User: The target is a DUF1722 domain-containing protein from Bacillales.

Target sequence: MNERRLMEQLWSREKYRVMYHSQAHYDRIRETLKENPALSDIETLIGEAVRIPPTPGSVRNAVQHMWGYFKKEADDSEKQEYLRLVEGASSGTIREKELLQFLGELAVKYSAEYLLNSTILKQPPH

Starting antibody Fv, numbered sequentially along each chain, with H: and L: marking its residues and the target's unprefixed: VH: EVQLVQSGAEVKKPGESLKISCKGSGYSFTDYGIGWVRQMPGKGLEWMGIIYPKYSLSRYSPSFQGQVTISADKSITTAYLQWSSLKASDTAMYYCARRDFFPGFDYWGQGTLVTVSS VL: DIVMTQTPLSSPVTLGQPASISCRSSQSVEDDFGFTFLSWLQQRPGQPPRLLIYDVSNRFSGVPDRFSGSGAGTDFTLKISRVEAEDVGVYYCMQTLRLPYTFGGGTKVEIK

The predicted pose of the binder on its target:
Amino acid sequence: MNERRLMEQLWSREKYRVMYHSQAHYDRIRETLKENPALSDIETLIGEAVRIPPTPGSVRNAVQHMWGYFKKEADDSEKQEYLRLVEGASSGTIREKELLQFLGELAVKYSAEYLLNSTILKQPPH
Amino acid sequence: EVQLVQSGAEVKKPGESLKISCKGSGYSFTDYGIGWVRQMPGKGLEWMGIIYPKYSLSRYSPSFQGQVTISADKSITTAYLQWSSLKASDTAMYYCARRDFFPGFDYWGQGTLVTVSS
Amino acid sequence: DIVMTQTPLSSPVTLGQPASISCRSSQSVEDDFGFTFLSWLQQRPGQPPRLLIYDVSNRFSGVPDRFSGSGAGTDFTLKISRVEAEDVGVYYCMQTLRLPYTFGGGTKVEIK
């Protein structure tokens, strides 16, 4: 089993979840991946990141990156819905899970399977 | 353990409707896609389509678009493959498989043999 | 559609000897992030398909280490280092990068 490939697969699943919690940890993990780390080093950094409570800023940053997969293909009504959901999530009038649900629906519609891989779109652990 | 258990074999006549099922257990059903694969007698594998139960959204192979309906019921962790009017050419083994980005289609159902003859 | 072409169609092998199966895709199955969506499935007689290898070379859980995958670009290979009686069946490559997902035509491995 290629440990480097397993690390890259883990990171592809977790990068938007990490960004959702902490841009700083996102950046740190990216740099660490350049240094031939152990898989356990990456797992530890991800664990640290997800224990940081997300902020409105970190949420907006992560969802904006995910939205990038759709901005060329999304129609006007989908763009308007995205803007409504982002603003509502920022103001607290819309739950963040509604915004994430919408992004997941677009990912299926537009075949953005890299995003469907992301744990940020999956059920949280119980 | 992850399991996909399919409904039993079916013997049908042309023109009849049919709905076969695939029940998932041992994992979070809404976190994965469920794909359907056809294998005609003595032939290879053909991907028919996929459903993402979390979103109730399906995507179809162009060859099967309009020929079948793929659906799911999250409350009983079950996906379905359905024909409104069977043809003799629908005689085949049908598999469901769980879809994850990595490792792909990792767990497969046991298959449902559908026989359509006059 | 990405066409997956397998050779040979049939591979009779003496027990304990190696087998090698080729799969060629009509276009790249690598995404923009460097992952390659090439899997190998085994279908034993009378059984459903079973995942062996994904991402070209990663063995799925419970798959013996006599199975190995390799390749790059559009050319991929599944190798069985020492064929055992239980390895009889049909092997398929499959791409899962682009809809519709597609399979190779299959390679039958049998004991001669």

Expert: Every verdict on binding comes from scoring a predicted structure, so neither structures nor outcomes are measured.

User: How does H:L57F + H:F101G compare with the start, our first reference?

Expert: It comes out far behind in the prediction, with no reliable pose. In the reference, H:Leu57 rests on Glu105 and Val108, and H:Phe101 on Glu113, Tyr114 and Asn117. Removing that ring probably leaves a gap, though either edit could be responsible.

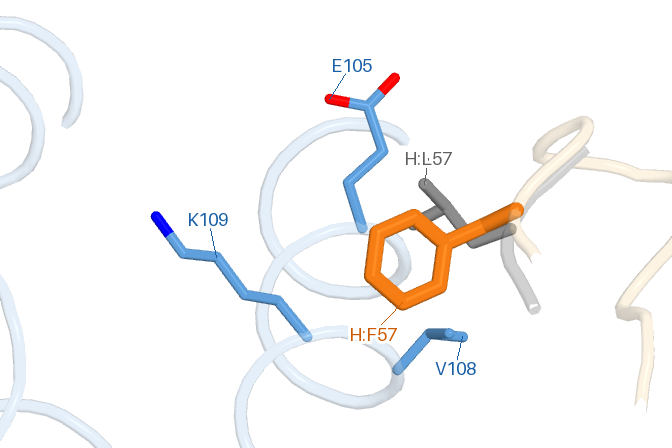
H:L57F beside Glu105, Val108 and Lys109, with the old side chain gray, the new one orange and target residues blue. Only one of the repeated predictions is pictured each time, with dashes for its possible hydrogen bonds; the discussion ignores those that don't recur across predictions.

User: What about H:D31Y + H:K54L + H:F102H?

Expert: This variant is far inferior by the score, and its placement is uncertain. Originally, H:Asp31 meets Lys122 and Gln123, H:Lys54 grazes Gln101 and Leu121, and H:Phe102 lies against Gln9. Without dependable new contacts, the cause stays open.

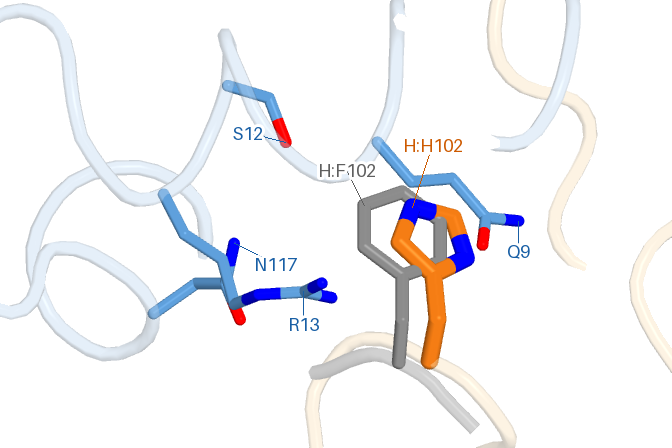
H:F102H with Gln9, Ser12, Arg13 and Asn117.

User: And H:D31N + H:Y55R?

Expert: The prediction puts it far behind, without a trustworthy pose. H:Asp31 hydrogen-bonds to the Gln123 backbone, while H:Tyr55 covers Gln101, Gly104, Glu105 and Val108. A flat ring suits the shallow surface that glycine leaves on a helix, and arginine may cover it poorly.

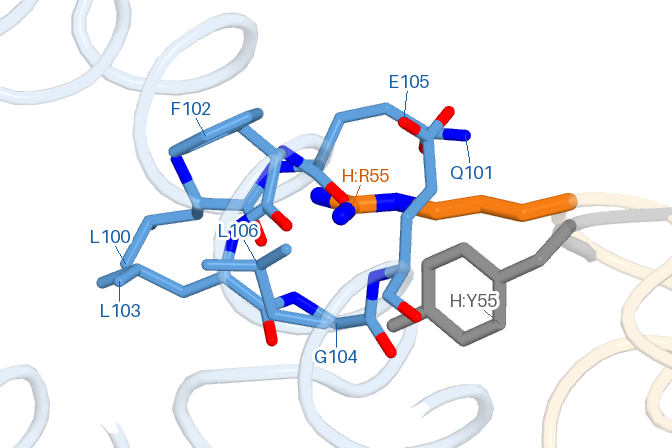
H:Y55R overlaid on the reference pose, near Gln101, Gly104 and Glu105.

User: What does H:T30P + H:R99G do?

Expert: It also falls far behind, and the model cannot place it reliably. H:Thr30 only brushes Gln123, but H:Arg99 forms a salt bridge with Glu113. Glycine cannot supply that charge, and both edits could reshape their loops.

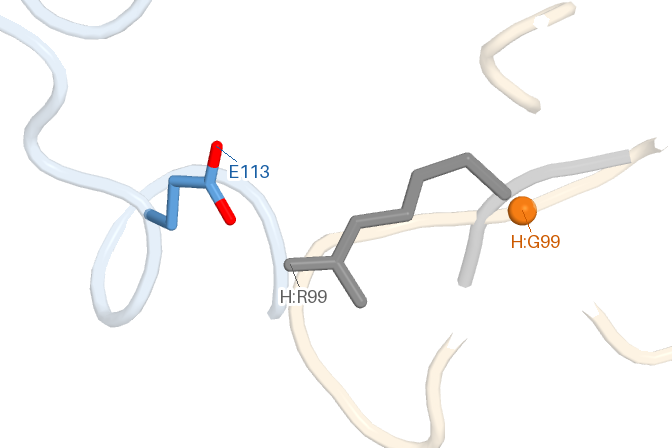
H:R99G overlaid on the reference pose, with Glu113.

User: How about H:Y52W + L:F33Y + L:Y54W?

Expert: It is about level by the score, so the reference stays. H:Trp52 keeps the tyrosine's contacts with Val108 and Leu116. L:Tyr33 still touches Tyr114 and adds a hydrogen bond to Tyr69. In the framework, L:Trp54 presses on Met1 and Gln9, where tyrosine only skimmed Gln9. The extra contacts bring no net gain.

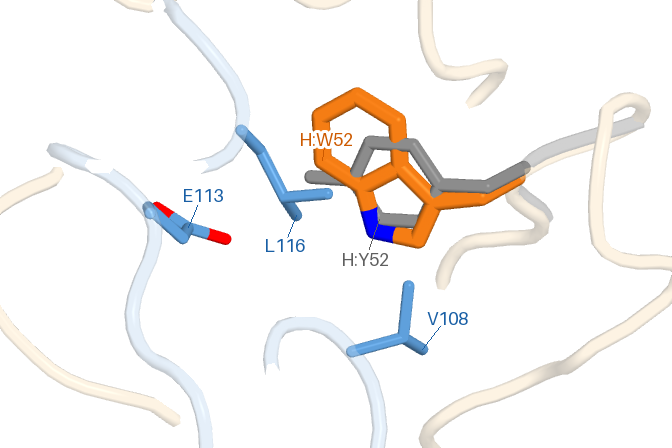
H:Y52W among Val108, Glu113 and Leu116.

User: What happens with H:F102W + L:Y101T?

Expert: By the score it is far inferior, and no dependable pose emerges. Tryptophan may crowd the site beside Gln9, while threonine is probably too short to reproduce the packing and hydrogen bond of L:Tyr101 with Glu113.

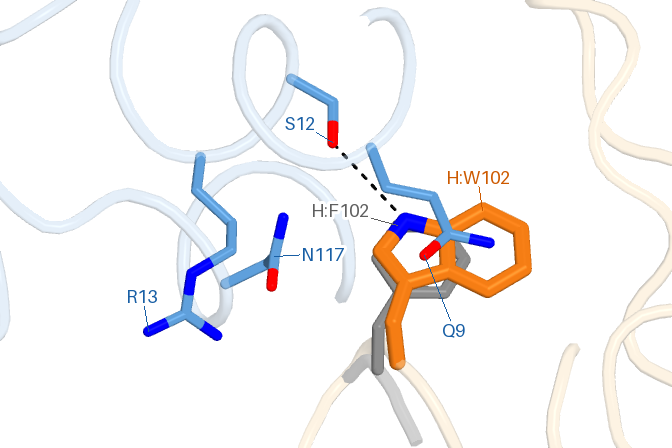
H:F102W near Gln9, Ser12 and Arg13.

User: And H:Y52V + L:Y101F?

Expert: This pair lands far behind in the prediction, its pose unresolved. Valine offers Val108 and Leu116 less surface than H:Tyr52, and phenylalanine lacks the hydroxyl that L:Tyr101 can offer Glu113. Either loss could matter.

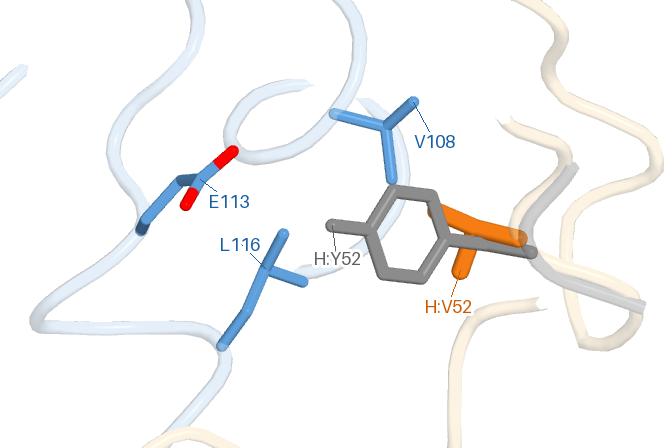
H:Y52V overlaid on the reference pose, with Val108, Glu113 and Leu116.

User: Where does H:L57R + L:F33Y + L:G34P stand?

Expert: Roughly even in the prediction, so it is not kept. H:Arg57 lies on Glu105 and Val108 as leucine did. The ring at L:33 shifts from Tyr114 to Glu8, and L:Pro34 loses glycine's backbone hydrogen bond to Arg5. Elsewhere, bonds to Arg13 vanish while others form to Gln123 and the Leu121 backbone, perhaps balancing out.

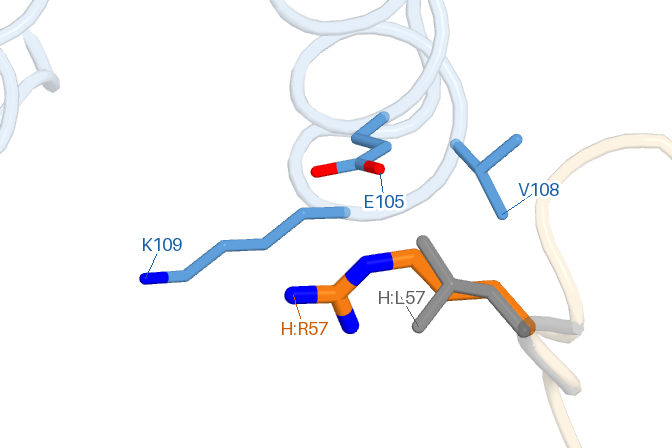
H:L57R beside Glu105, Val108 and Lys109.

User: What of H:R59Y + L:L99F + L:Y101R?

Expert: It comes out far behind, with no credible placement. H:Arg59 hydrogen-bonds to the backbone of Val108 and Lys109, which tyrosine is unlikely to match. The other edits replace L:Leu99, lightly touching Ser111 and Glu113, and L:Tyr101, a partner of Glu113, so the cause may be shared.

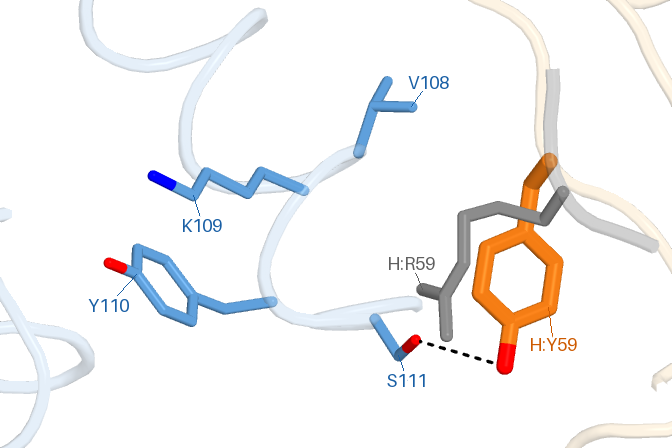
H:R59Y with Val108, Lys109, Tyr110 and Ser111.

User: How does H:D31Y + H:F102H + L:F33H fare?

Expert: It comes out ahead in the prediction and becomes the reference. H:Tyr31 rests on Gln123, H:His102 on Gln9 and L:His33 on Tyr114, like their predecessors. The Lys122 contact and hydrogen bonds to Gln123 and Arg13 drop away, so contacts do not explain the gain. Both heavy-chain edits also appear in the second variant, suggesting that H:K54L hurts there, L:F33H helps here, or both.

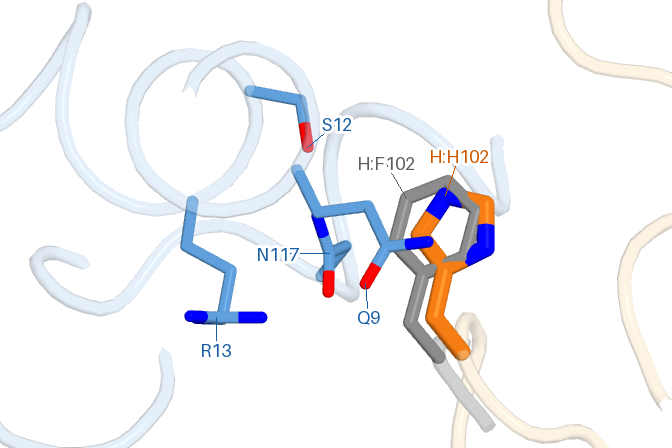
H:F102H beside Gln9, Ser12, Arg13 and Asn117.

User: What about H:L57Y + L:F35N?

Expert: It is inferior to the new reference by the score. H:Tyr57 keeps Val108 but trades Glu105 for Lys109. L:Phe35 spans Glu8, Gln9 and Ser12, whereas asparagine merely grazes Arg5 and Gln9. Uncovering that helix is a plausible cost.

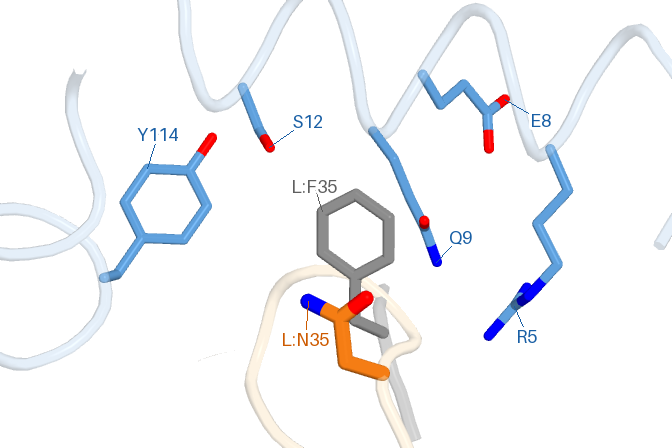
L:F35N with Arg5, Glu8, Gln9 and Ser12.

User: And H:S28T + L:L97N?

Expert: This variant is superior by the score, and both edits carry forward. Neither position, in CDR-H1 and CDR-L3 respectively, touches the target consistently before or after. An indirect effect on loop shape is possible, but the contacts offer no explanation.

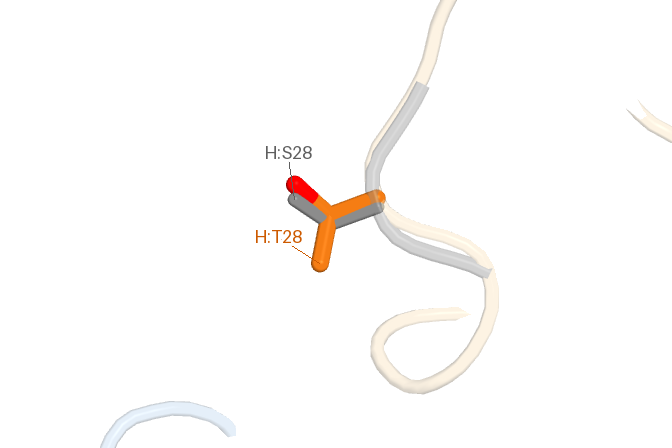
H:S28T, with no target residue near enough to draw.

User: What comes of H:Y55R + H:L57V?

Expert: It drops far behind in the prediction and lacks a reliable pose. In the reference, H:Tyr55 lies along the helix from Gln101 to Val108 and reaches Leu116, with H:Leu57 alongside on Glu105 and Val108. Both variants containing H:Y55R fare badly, which points to the ring, although neither isolates it.

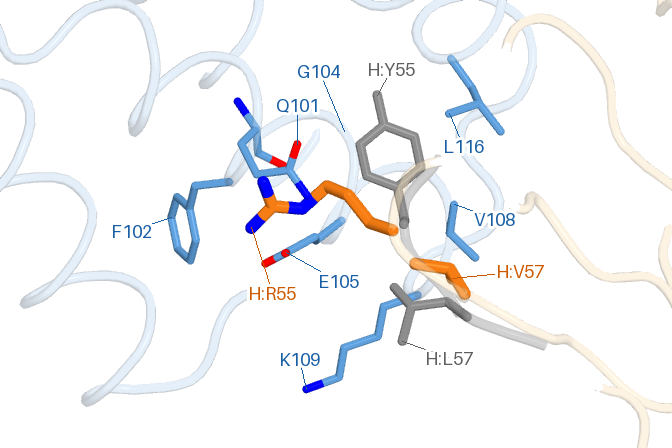
H:Y55R + H:L57V overlaid on the reference pose, near Gln101, Gly104, Glu105, Val108 and Leu116.

User: How about H:P103M + L:N58S?

Expert: The prediction puts it ahead, making it the reference. L:Ser58 touches Met1 as asparagine did, and neither residue at H:103 makes a lasting target contact. Elsewhere, H:Tyr52 gains a hydrogen bond to Glu113 and H:His102 one to Ser12. L:Asp55 exchanges its bond to Gln9 for a salt bridge with Arg5, while H:Asp100 loses its bridge to Lys122. Replacing proline may let CDR-H3 settle differently, but the edits are not tested apart.

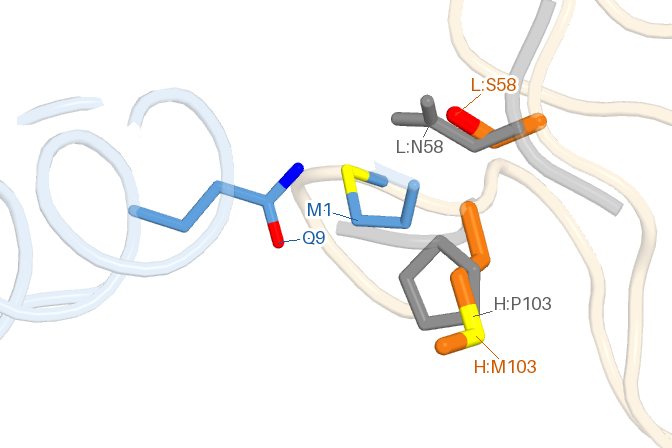
H:P103M + L:N58S, with Met1 and Gln9.

User: What does H:H102Q + L:F35E give?

Expert: A variant that is inferior by the score. H:Gln102 keeps Gln9 but loses the hydrogen bond to Ser12. L:Glu35 makes a salt bridge with Arg5, giving up the ring's packing across Arg5, Glu8, Gln9 and Ser12. The charge pair apparently cannot compensate, even with new hydrogen bonds elsewhere to Tyr69 and the Leu121 backbone.

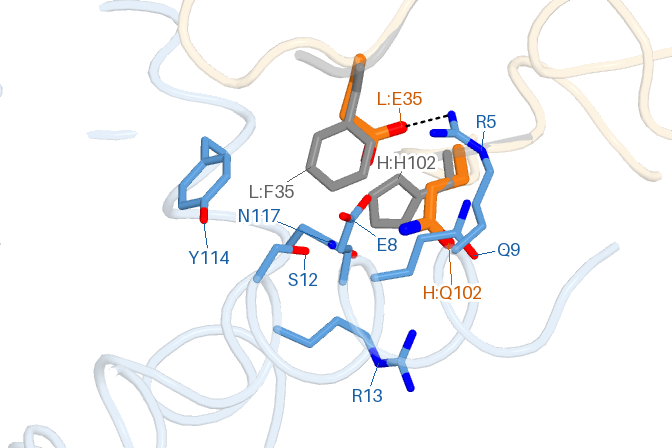
H:H102Q + L:F35E near Arg5, Glu8, Gln9 and Ser12.

User: And H:R59D + H:F101Y + H:H102L?

Expert: It comes out far behind in the prediction. H:Asp59 hardly reaches Val108 and loses arginine's bonds to the Val108 and Lys109 backbone, probably because a carboxylate cannot donate hydrogen bonds to carbonyls. H:Tyr101 preserves the phenylalanine's contacts, while H:Leu102 keeps Gln9 but loses Ser12. Some packing on Met1, Glu113 and Lys122 also disappears elsewhere. The lost hydrogen bonds are likely contributors.

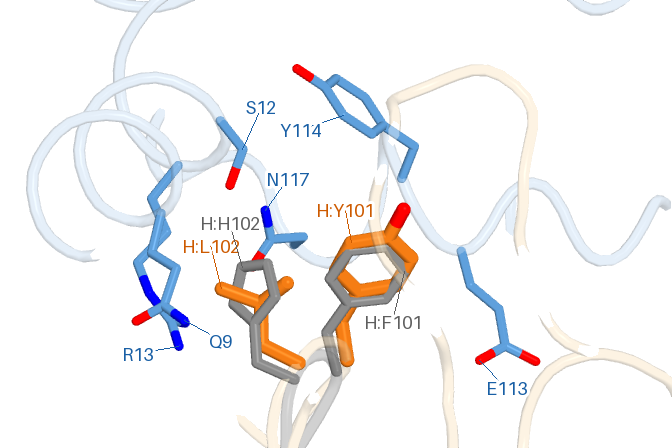
H:F101Y + H:H102L with Gln9, Ser12, Glu113, Tyr114 and Asn117.

User: Which design is best overall?

Expert: The one carrying H:S28T + H:D31Y + H:F102H + H:P103M + L:F33H + L:N58S + L:L97N. It is far superior to the start by the score, with a confidently predicted interface.

Its sequence: VH: EVQLVQSGAEVKKPGESLKISCKGSGYTFTYYGIGWVRQMPGKGLEWMGIIYPKYSLSRYSPSFQGQVTISADKSITTAYLQWSSLKASDTAMYYCARRDFHMGFDYWGQGTLVTVSS VL: DIVMTQTPLSSPVTLGQPASISCRSSQSVEDDHGFTFLSWLQQRPGQPPRLLIYDVSSRFSGVPDRFSGSGAGTDFTLKISRVEAEDVGVYYCMQTNRLPYTFGGGTKVEIK

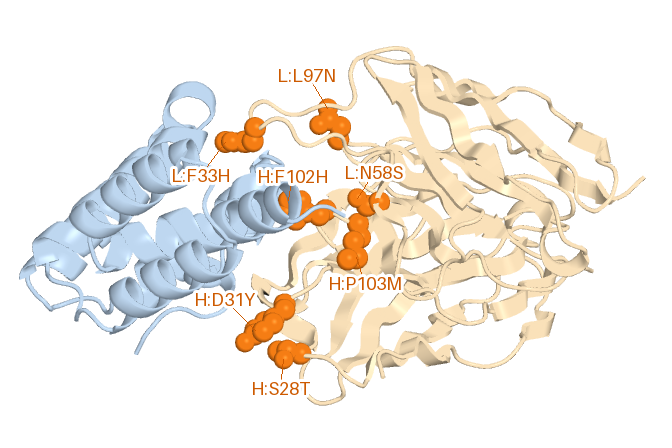
The whole final complex, with the target pale blue, the binder pale orange and side chains that differ from the start as orange spheres.

User: What does this target want from a binder?

Expert: The predictions favor aromatic cover on its helices: H:Tyr55 over Gln101 to Val108, H:Tyr52 on Val108 and Leu116, H:Phe101 on Glu113, Tyr114 and Asn117, and L:Phe35 along Arg5 to Ser12. They also favor well-placed polar partners: H:Arg99, H:Tyr52 and L:Tyr101 around Glu113, H:Arg59 at the Val108 and Lys109 backbone, H:His102 at Ser12, and L:Asp55 opposite Arg5.

There appears to be room for tryptophan at H:52, arginine at H:57 and different rings at L:33, and positions without direct contact are worth exploring. Because the edits come in groups, each preference is an inference. Still, the predictions argue against replacing the central rings with small or charged side chains, removing either key arginine, or stripping Glu113 of its partners.